Nanobody replacements against adenosylmethionine decarboxylase

The starting design is a nanobody of 119 residues, set against a helix and a neighboring strand of adenosylmethionine decarboxylase from the Bacteroidota/Chlorobiota group. All complexes here are modeled, and all binding outcomes are predictions from those models rather than measurements.

Target sequence: MMNKYSLIFEMCHCKKHNLYDNQLVEKLFTDMLKSSGFTVITTMKHDFEPQGLTFVAILSESHALVHSYPEENRLSIDIYTCSDPDKLENFIELATHEFEPEKYFFKVLDRNRLVDE

Starting binder: EVQLVESGGGVVQPGGSLRLSCAASGSTSSIHSMAWYRQAPGKQRELVALITRTGVIKSADSVKGRFTISRVNAKDTVYLQMNSLRPEDTALYYCYMGELLPTYIKKYWGQGTLVTVSS

Modelled complex:
């Protein structure tokens, strides 16, 4: 069984945390990845003017990224994983608890099916 | 419809231990977590510990090292082992289940079980 899954995840109007604090967003994102079962290998980031962050983590067999839109209290998250998709479920649960978005959307795409169909 | 039934609350001396349990009845076909929350008089309800469907745990800093959450998936039962209890742990403890749907969380709460820590 091949594991190739992508998570597309939007959290809007987050009620917790100051999203203008890029260092906090980095820390929380990294902590949630680790708590979800991912192993973080290295990271990269870009701080935008006047606000916002793009933060990327290379994971042991995957990658994850977050784009912040502090003016909207919004986080846009992509995670690709070749490991157990249960880690994506864990991430979604931890993130929605941590940020308490008023609205969110997620979709987990089974990339194996895109090729086999 | 999911129903949550708590048990195990009571009165205990400081330093004592209690074990809370919560059984879920009914079924869900989606991602769900279980948790314990508590609410002391005059305070906001706060998370004590959360456990995901697959066993990932998040606990409040105030209870780390003293409280342990666990679950038995075959019975949809969650436990809270509370050790080294302090008077500030006195609260109504609520069992929680969060069913994570693509655009919202369906939340289920128990009626609460009272824990009193006093001499």
């Amino acid at each position: 069984m091949m594991n190739k899954y992508s998570l597309i995840f939007e959290m809007c109007h987050c009620k917790k945390h100051n999203l203008y604090d890029n260092q906090l967003v980095e820390k929380l994102f990294t902590d949630m990845l680790k708590s979800s079962g991912f192993t973080v290998i290295t990271t990269m980031k870009h701080d935008f003017e006047p606000q916002g962050l793009t933060f990327v983590a290379i994971l042991s067999e995957s990658h994850a990224l977050v784009h912040s839109y502090p003016e909207e209290n919004r986080l846009s998250i992509d995670i690709y994983t070749c490991s157990d998709p249960d880690k994506l479920e864990n991430f979604i649960e931890l993130a929605t608890h941590e940020f308490e978005p008023e609205k969110y959307f997620f979709k987990v795409l089974d990339r194996n099916r895109l090729v086999d169909e | 419809e999911v129903q949550l039934v708590e048990s195990g609350g009571g009165v205990v001396q400081p330093g004592g231990s209690l074990r809370l349990s919560c059984a879920a009845s009914g079924s869900t076909s989606s991602i769900h977590s279980m948790a314990w929350y508590r609410q002391a008089p005059g305070k906001q309800r706060e998370l004590v510990a959360l456990i995901t469907r697959t066993g990932v745990i998040k606990s409040a800093d105030s209870v780390k090292g003293r409280f342990t959450i666990s679950r038995v998936n075959a019975k949809d039962t969650v436990y809270l082992q509370m050790n080294s209890l302090r008077p500030e742990d006195t609260a109504l403890y609520y069992c929680y289940m969060g069913e994570l749907l693509p655009t919202y969380i369906k939340k289920y709460w128990g009626q609460g079980t009272l824990v009193t820590v006093s001499s």

Numbering is sequential along each chain, without an antibody scheme. The binder's CDR1 and CDR2 face the target helix running from D86 to E98, while CDR3 reaches the target strand at Y104 and F106. Each trial modifies the best design so far, called the reference, and replacements always concern the binder.

In trial 1, P102→L + T103→S presumably leaves binding on par with the reference. Position 102 in CDR3 loses its backbone hydrogen bond to target F106, while S103 makes one to target Y104. The exchange may even out, and the reference stays.

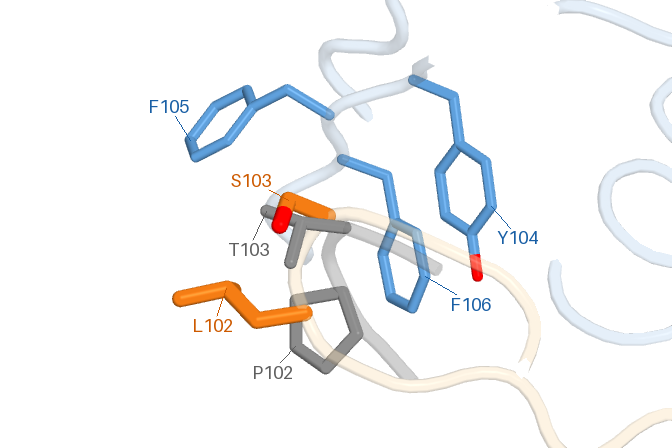
P102→L + T103→S near target Y104, F105 and F106, with old side chains gray, new ones orange and target residues blue. Each close-up shows one of several predicted models, with close polar atoms joined by dashes; the discussion ignores those that don't recur across predictions.

Trial 2, S33→D + R53→K + L100→V, is computed to bind more weakly. Originally, S33 in CDR1 hydrogen-bonds to target E93, R53 in CDR2 forms salt bridges with target D86 and E89, and L100 in CDR3 lies against target I92, E93, Y104 and F106. The variant has no reliable pose. Aspartate could repel E93 and valine could reach too little surface, but neither is tested alone.

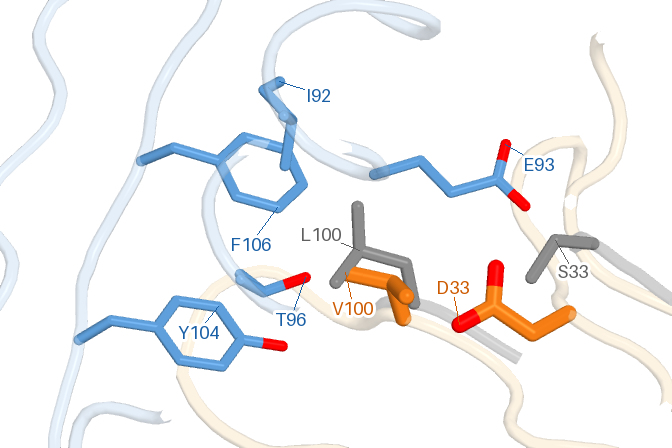
L100→V + S33→D with target I92, E93, Y104 and F106.

In trial 3, L100→F + P102→Y + T103→I has no clear predicted effect on binding. F100 covers much the same patch as leucine, trading target F106 for T96. The backbone bond from 102 to target F106 disappears, and I103 takes over from binder I105 in bonding to target Y104. These look like equivalent arrangements, and none of the replacements is kept.

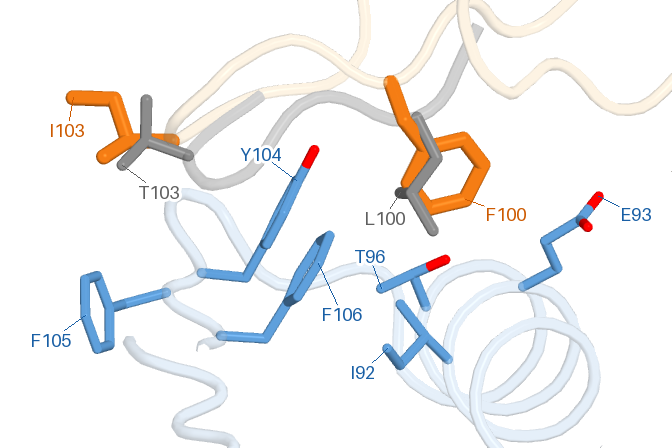
L100→F + T103→I with target I92, T96, Y104 and F106.

Following T52→R + P102→V in trial 4, predicted affinity decreases sharply. T52 in CDR2 normally hydrogen-bonds to target N90 and touches E93, but the variant cannot be placed with confidence. Since position 102 has already tolerated substitution, crowding by arginine is the likelier cause, though unproven.

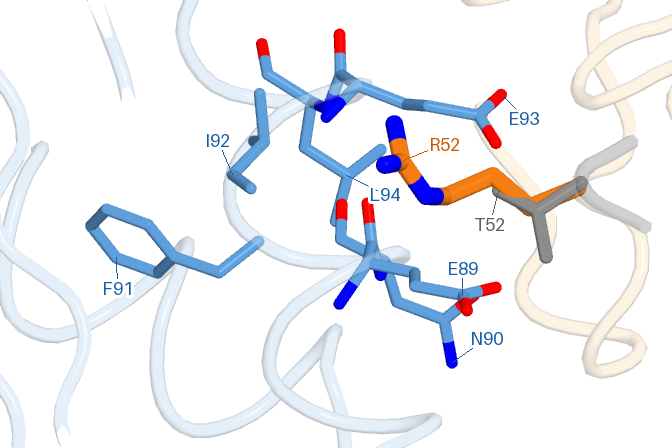
T52→R overlaid on the earlier pose, near target N90, E93 and L94.

For trial 5, T52→Y, the prediction is a decline from the reference. The pose is again uncertain, and this time one replacement is responsible. Tyrosine's rigid ring probably does not fit where threonine meets target N90 and E93.

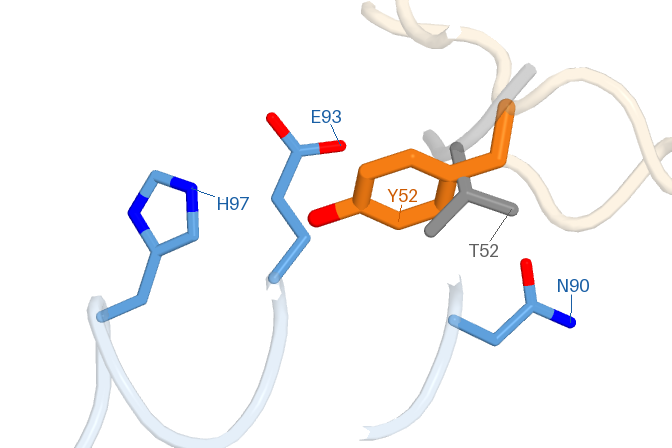
T52→Y with target N90, E93 and H97.

In trial 6, S33→K + L101→V presumably makes the binder far inferior to the reference. S33 had bonded to target E93, and the backbone of L101 to target Y104; now no convincing pose emerges. Lysine complements glutamate in charge but may be too long here, although valine could also disturb CDR3.

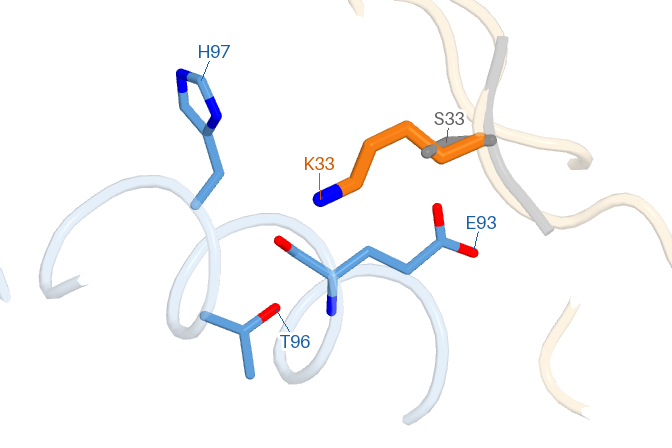
S33→K overlaid on the earlier pose, near target E93, T96 and H97.

Trial 7, T52→M, is computed to bind more tightly and becomes the reference. Methionine gives up the hydrogen bond to target N90 but lies along N90, E93 and L94, and binder T54 also settles against N90. A flexible, nonpolar side chain can apparently follow a surface that tyrosine cannot.

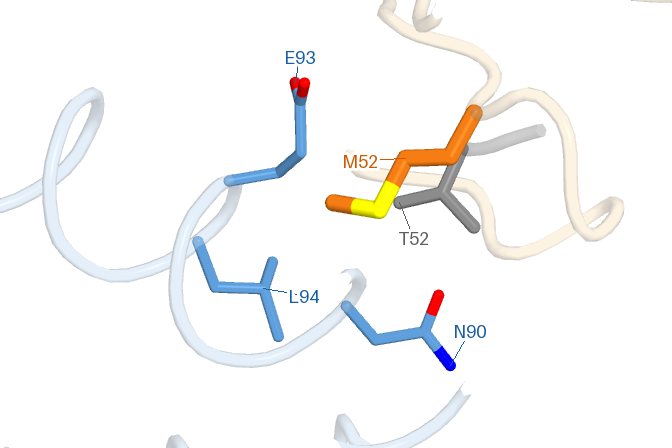
T52→M with target N90, E93 and L94.

In trial 8, P102→T leaves predicted binding essentially unchanged and is not kept. T102 only grazes target F106 and K107, while the backbone bond to F106 passes to binder T103 and that from L101 to target Y104 is lost. The loop seems able to rearrange without proline at little cost.

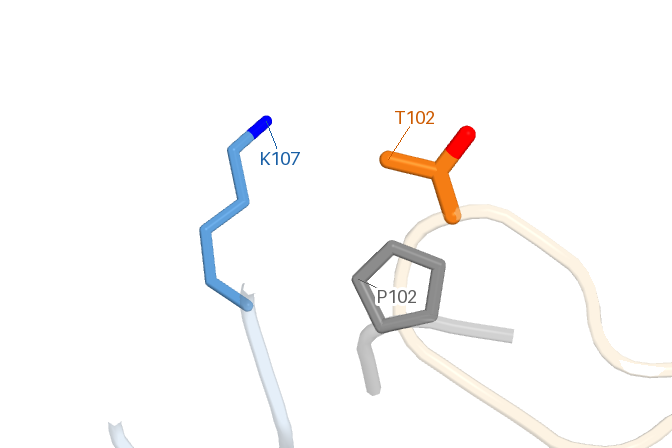
P102→T near target K107, with the old binder overlaid on the new pose.

After L100→R in trial 9, expected affinity decreases. Leucine had rested on target I92, E93, Y104 and F106, whereas arginine yields no dependable pose. Despite the nearby glutamate, this largely hydrophobic patch probably accommodates a charge poorly.

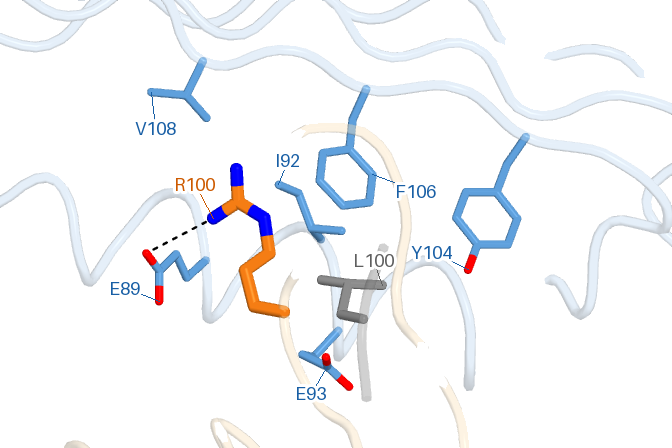
L100→R with target I92, E93, Y104 and F106.

For trial 10, P102→D + Y104→E, the prediction is an improvement, and both replacements are carried forward. D102 exchanges proline's backbone bond to target F106 for a salt bridge with target K107. Binder E104 leans on target Y104, where a backbone bond was before, and framework Y37 gains a hydrogen bond to target H97. The charge pairing is a plausible contributor, but its share is unknown.

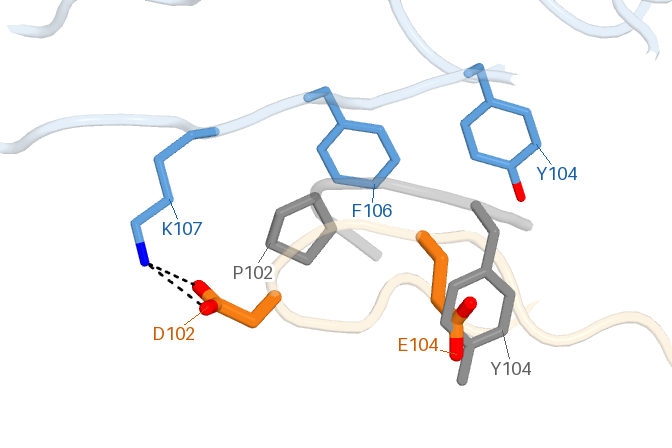
P102→D + Y104→E with target Y104, F106 and K107, the old binder overlaid on the new pose.

In trial 11, R53→W + T54→A presumably leaves the binder far inferior to the reference. These CDR2 replacements remove the groups that form salt bridges to target D86 and E89 and a hydrogen bond to N90. No trustworthy pose remains, suggesting that this polar cluster anchors the loop.

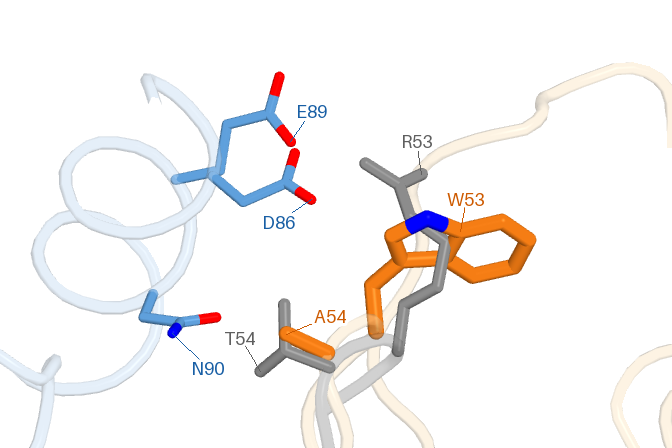
R53→W + T54→A overlaid on the earlier pose, near target D86, E89 and N90.

Trial 12, L101→P + D102→E, is computed to bind much more weakly. L101 had only brushed target F106, and proline makes no lasting contact. E102 keeps the charge but loses the salt bridge to target K107, and binder Y37 and K58 lose their bonds to target H97 and E98. Proline may distort the loop, though the replacements cannot be separated.

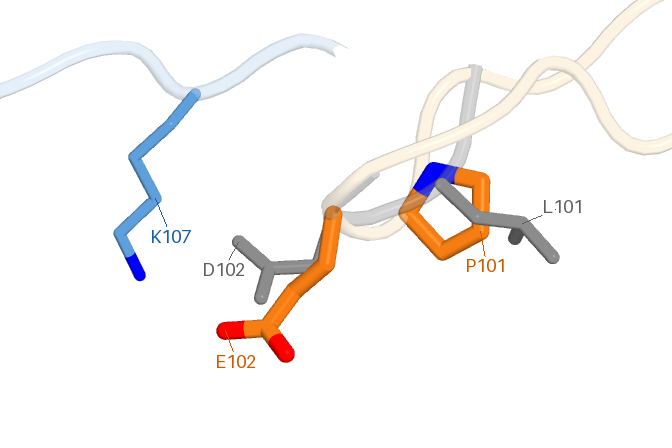
D102→E + L101→P near target K107.

In trial 13, S33→V + T103→I greatly weakens predicted binding. V33 still touches target E93 but cannot make serine's hydrogen bond, and I103 rests on target F105 as threonine did. These modest differences do not explain so large a drop.

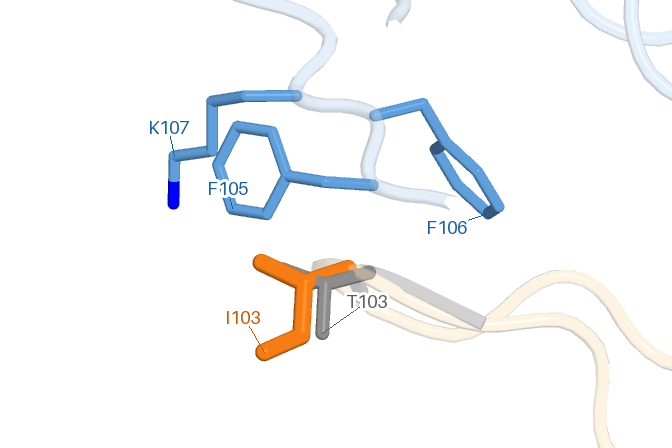
T103→I with target F105, F106 and K107.

Following S33→A + M52→T + E104→Y in trial 14, predicted affinity increases, giving a new reference. A33 touches target E93 without a hydrogen bond, T52 recovers its bond to target N90, and binder Y104 lies against target Y104. Serine's hydroxyl thus appears dispensable, and small size may matter more at 33. Undoing an earlier gain at 52 can evidently be part of a favorable combination, though no single replacement can take the credit.

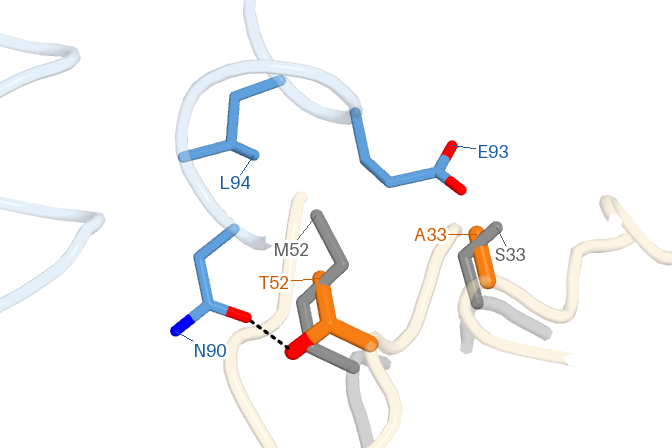
M52→T + S33→A with target N90, E93 and L94.

For trial 15, G98→R, the prediction is a steep decline. Glycine in CDR3 scarcely meets target E93, whereas arginine forms a salt bridge with it. However, the pose shifts, binder H32 loses contact with target E89 and E93, and Y37 loses its bond to target H97. Making room for arginine seems to cost more than the bridge returns.

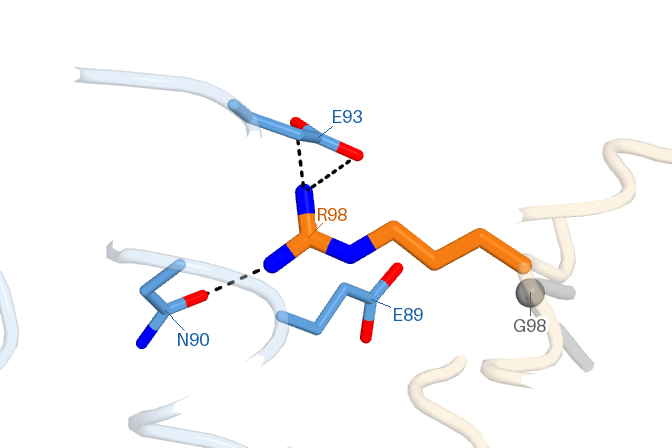
G98→R with target E89, N90 and E93, the old binder overlaid on the new pose.

In trial 16, T52→D + V56→T + Y96→T presumably makes the binder far inferior to the reference. Previously, T52 bonded to target N90, V56 covered target N90 and L94, and binder Y96 met target H97. The variant has no well-defined pose. An added acid beside an acidic helix and reduced nonpolar contact could both contribute.

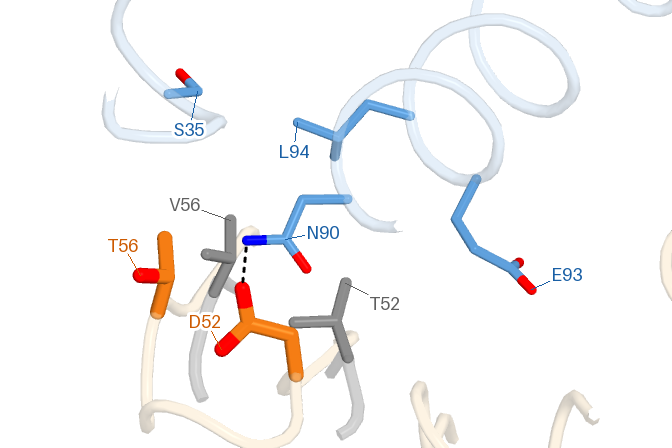
T52→D + V56→T with target S35, N90, E93 and L94.

Trial 17, D102→M + Y104→K, is computed to bind about equally well and is not kept. M102 loses the salt bridge to target K107, while binder K104 still lies against target Y104. The bridge therefore seems nonessential, unless lysine compensates for its loss.

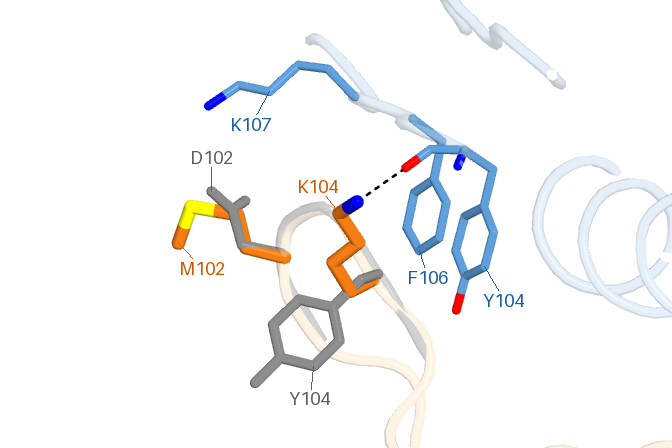
Y104→K + D102→M with target Y104, F106 and K107.

In trial 18, R53→M + L100→F + Y104→R weakens predicted binding. M53 loses the salt bridges to target D86 and E89. F100 adds contact with target I92 and E93, but R104 hardly reaches target Y104, and binder I105 loses contact with target T96 and Y104. The missing charge at 53 is a reasonable suspect, alongside the looser CDR3.

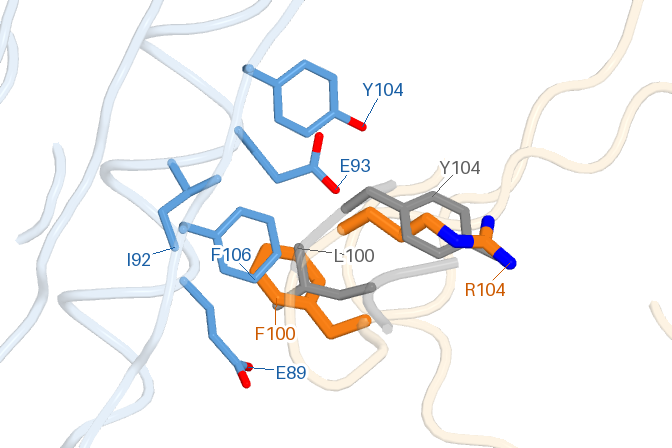
L100→F + Y104→R with target E89, I92, E93, Y104 and F106.

After Y96→E + L101→M in trial 19, expected affinity increases, and both replacements are kept. E96 in CDR3 hydrogen-bonds to target H97, which tyrosine merely touched, while binder Y37 gives up its own bond to H97. M101 skims target F106 as leucine did, and binder I105 gains contact with target I92. Glutamate may be a better partner for the histidine, but it is not tested alone.

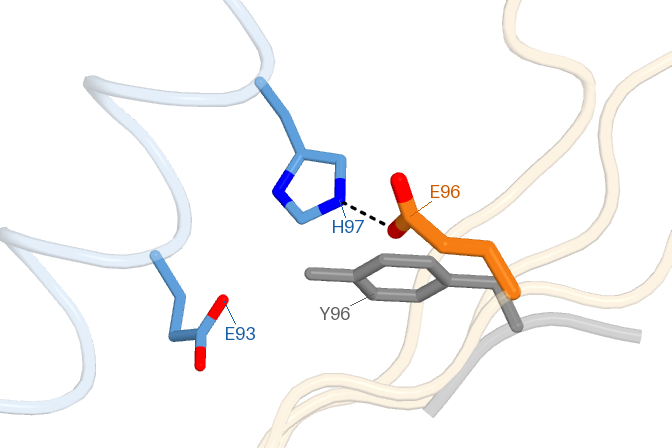
Y96→E with target E93 and H97.

This last design is the best overall, with a confidently modeled interface and far better predicted binding than the start. Its net changes are S33→A + Y96→E + L101→M + P102→D.

Final binder: EVQLVESGGGVVQPGGSLRLSCAASGSTSSIHAMAWYRQAPGKQRELVALITRTGVIKSADSVKGRFTISRVNAKDTVYLQMNSLRPEDTALYYCEMGELMDTYIKKYWGQGTLVTVSS

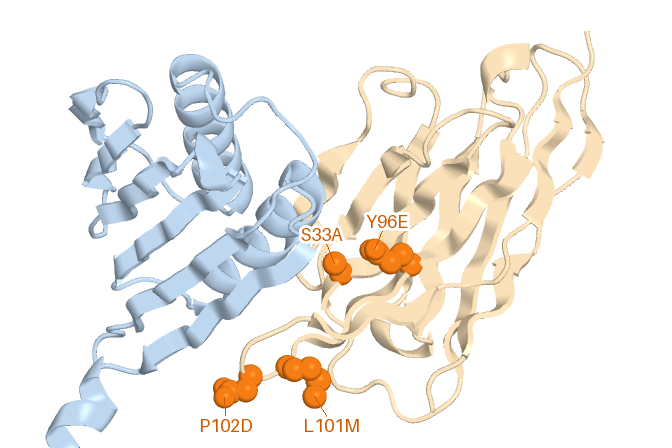
The final complex, with the target pale blue, the binder pale orange and side chains that differ from the start as orange spheres.

The predictions favor a binder that answers the target helix with complementary charges and compact side chains. In the final model, binder R53 pairs with target D86 and E89, K58 with target E98, and binder K107 with target E93. Binder T52 and T54 hydrogen-bond to target N90, and binder E96 to target H97. Nonpolar L100 and I105 cover the patch around target I92 and F106, while CDR3 backbone bonds hold the target strand. Position 102 is fairly permissive, with aspartate offering a partner for target K107.

The predictions also favor a small residue at binder position 33, threonine or methionine at 52, and glycine at 98. Tyrosine at 52 and arginine at 98 or 100 are each unfavorable alone. Larger residues at 33, proline at 101 and loss of arginine at 53 also warrant caution, although that evidence comes only from combined replacements.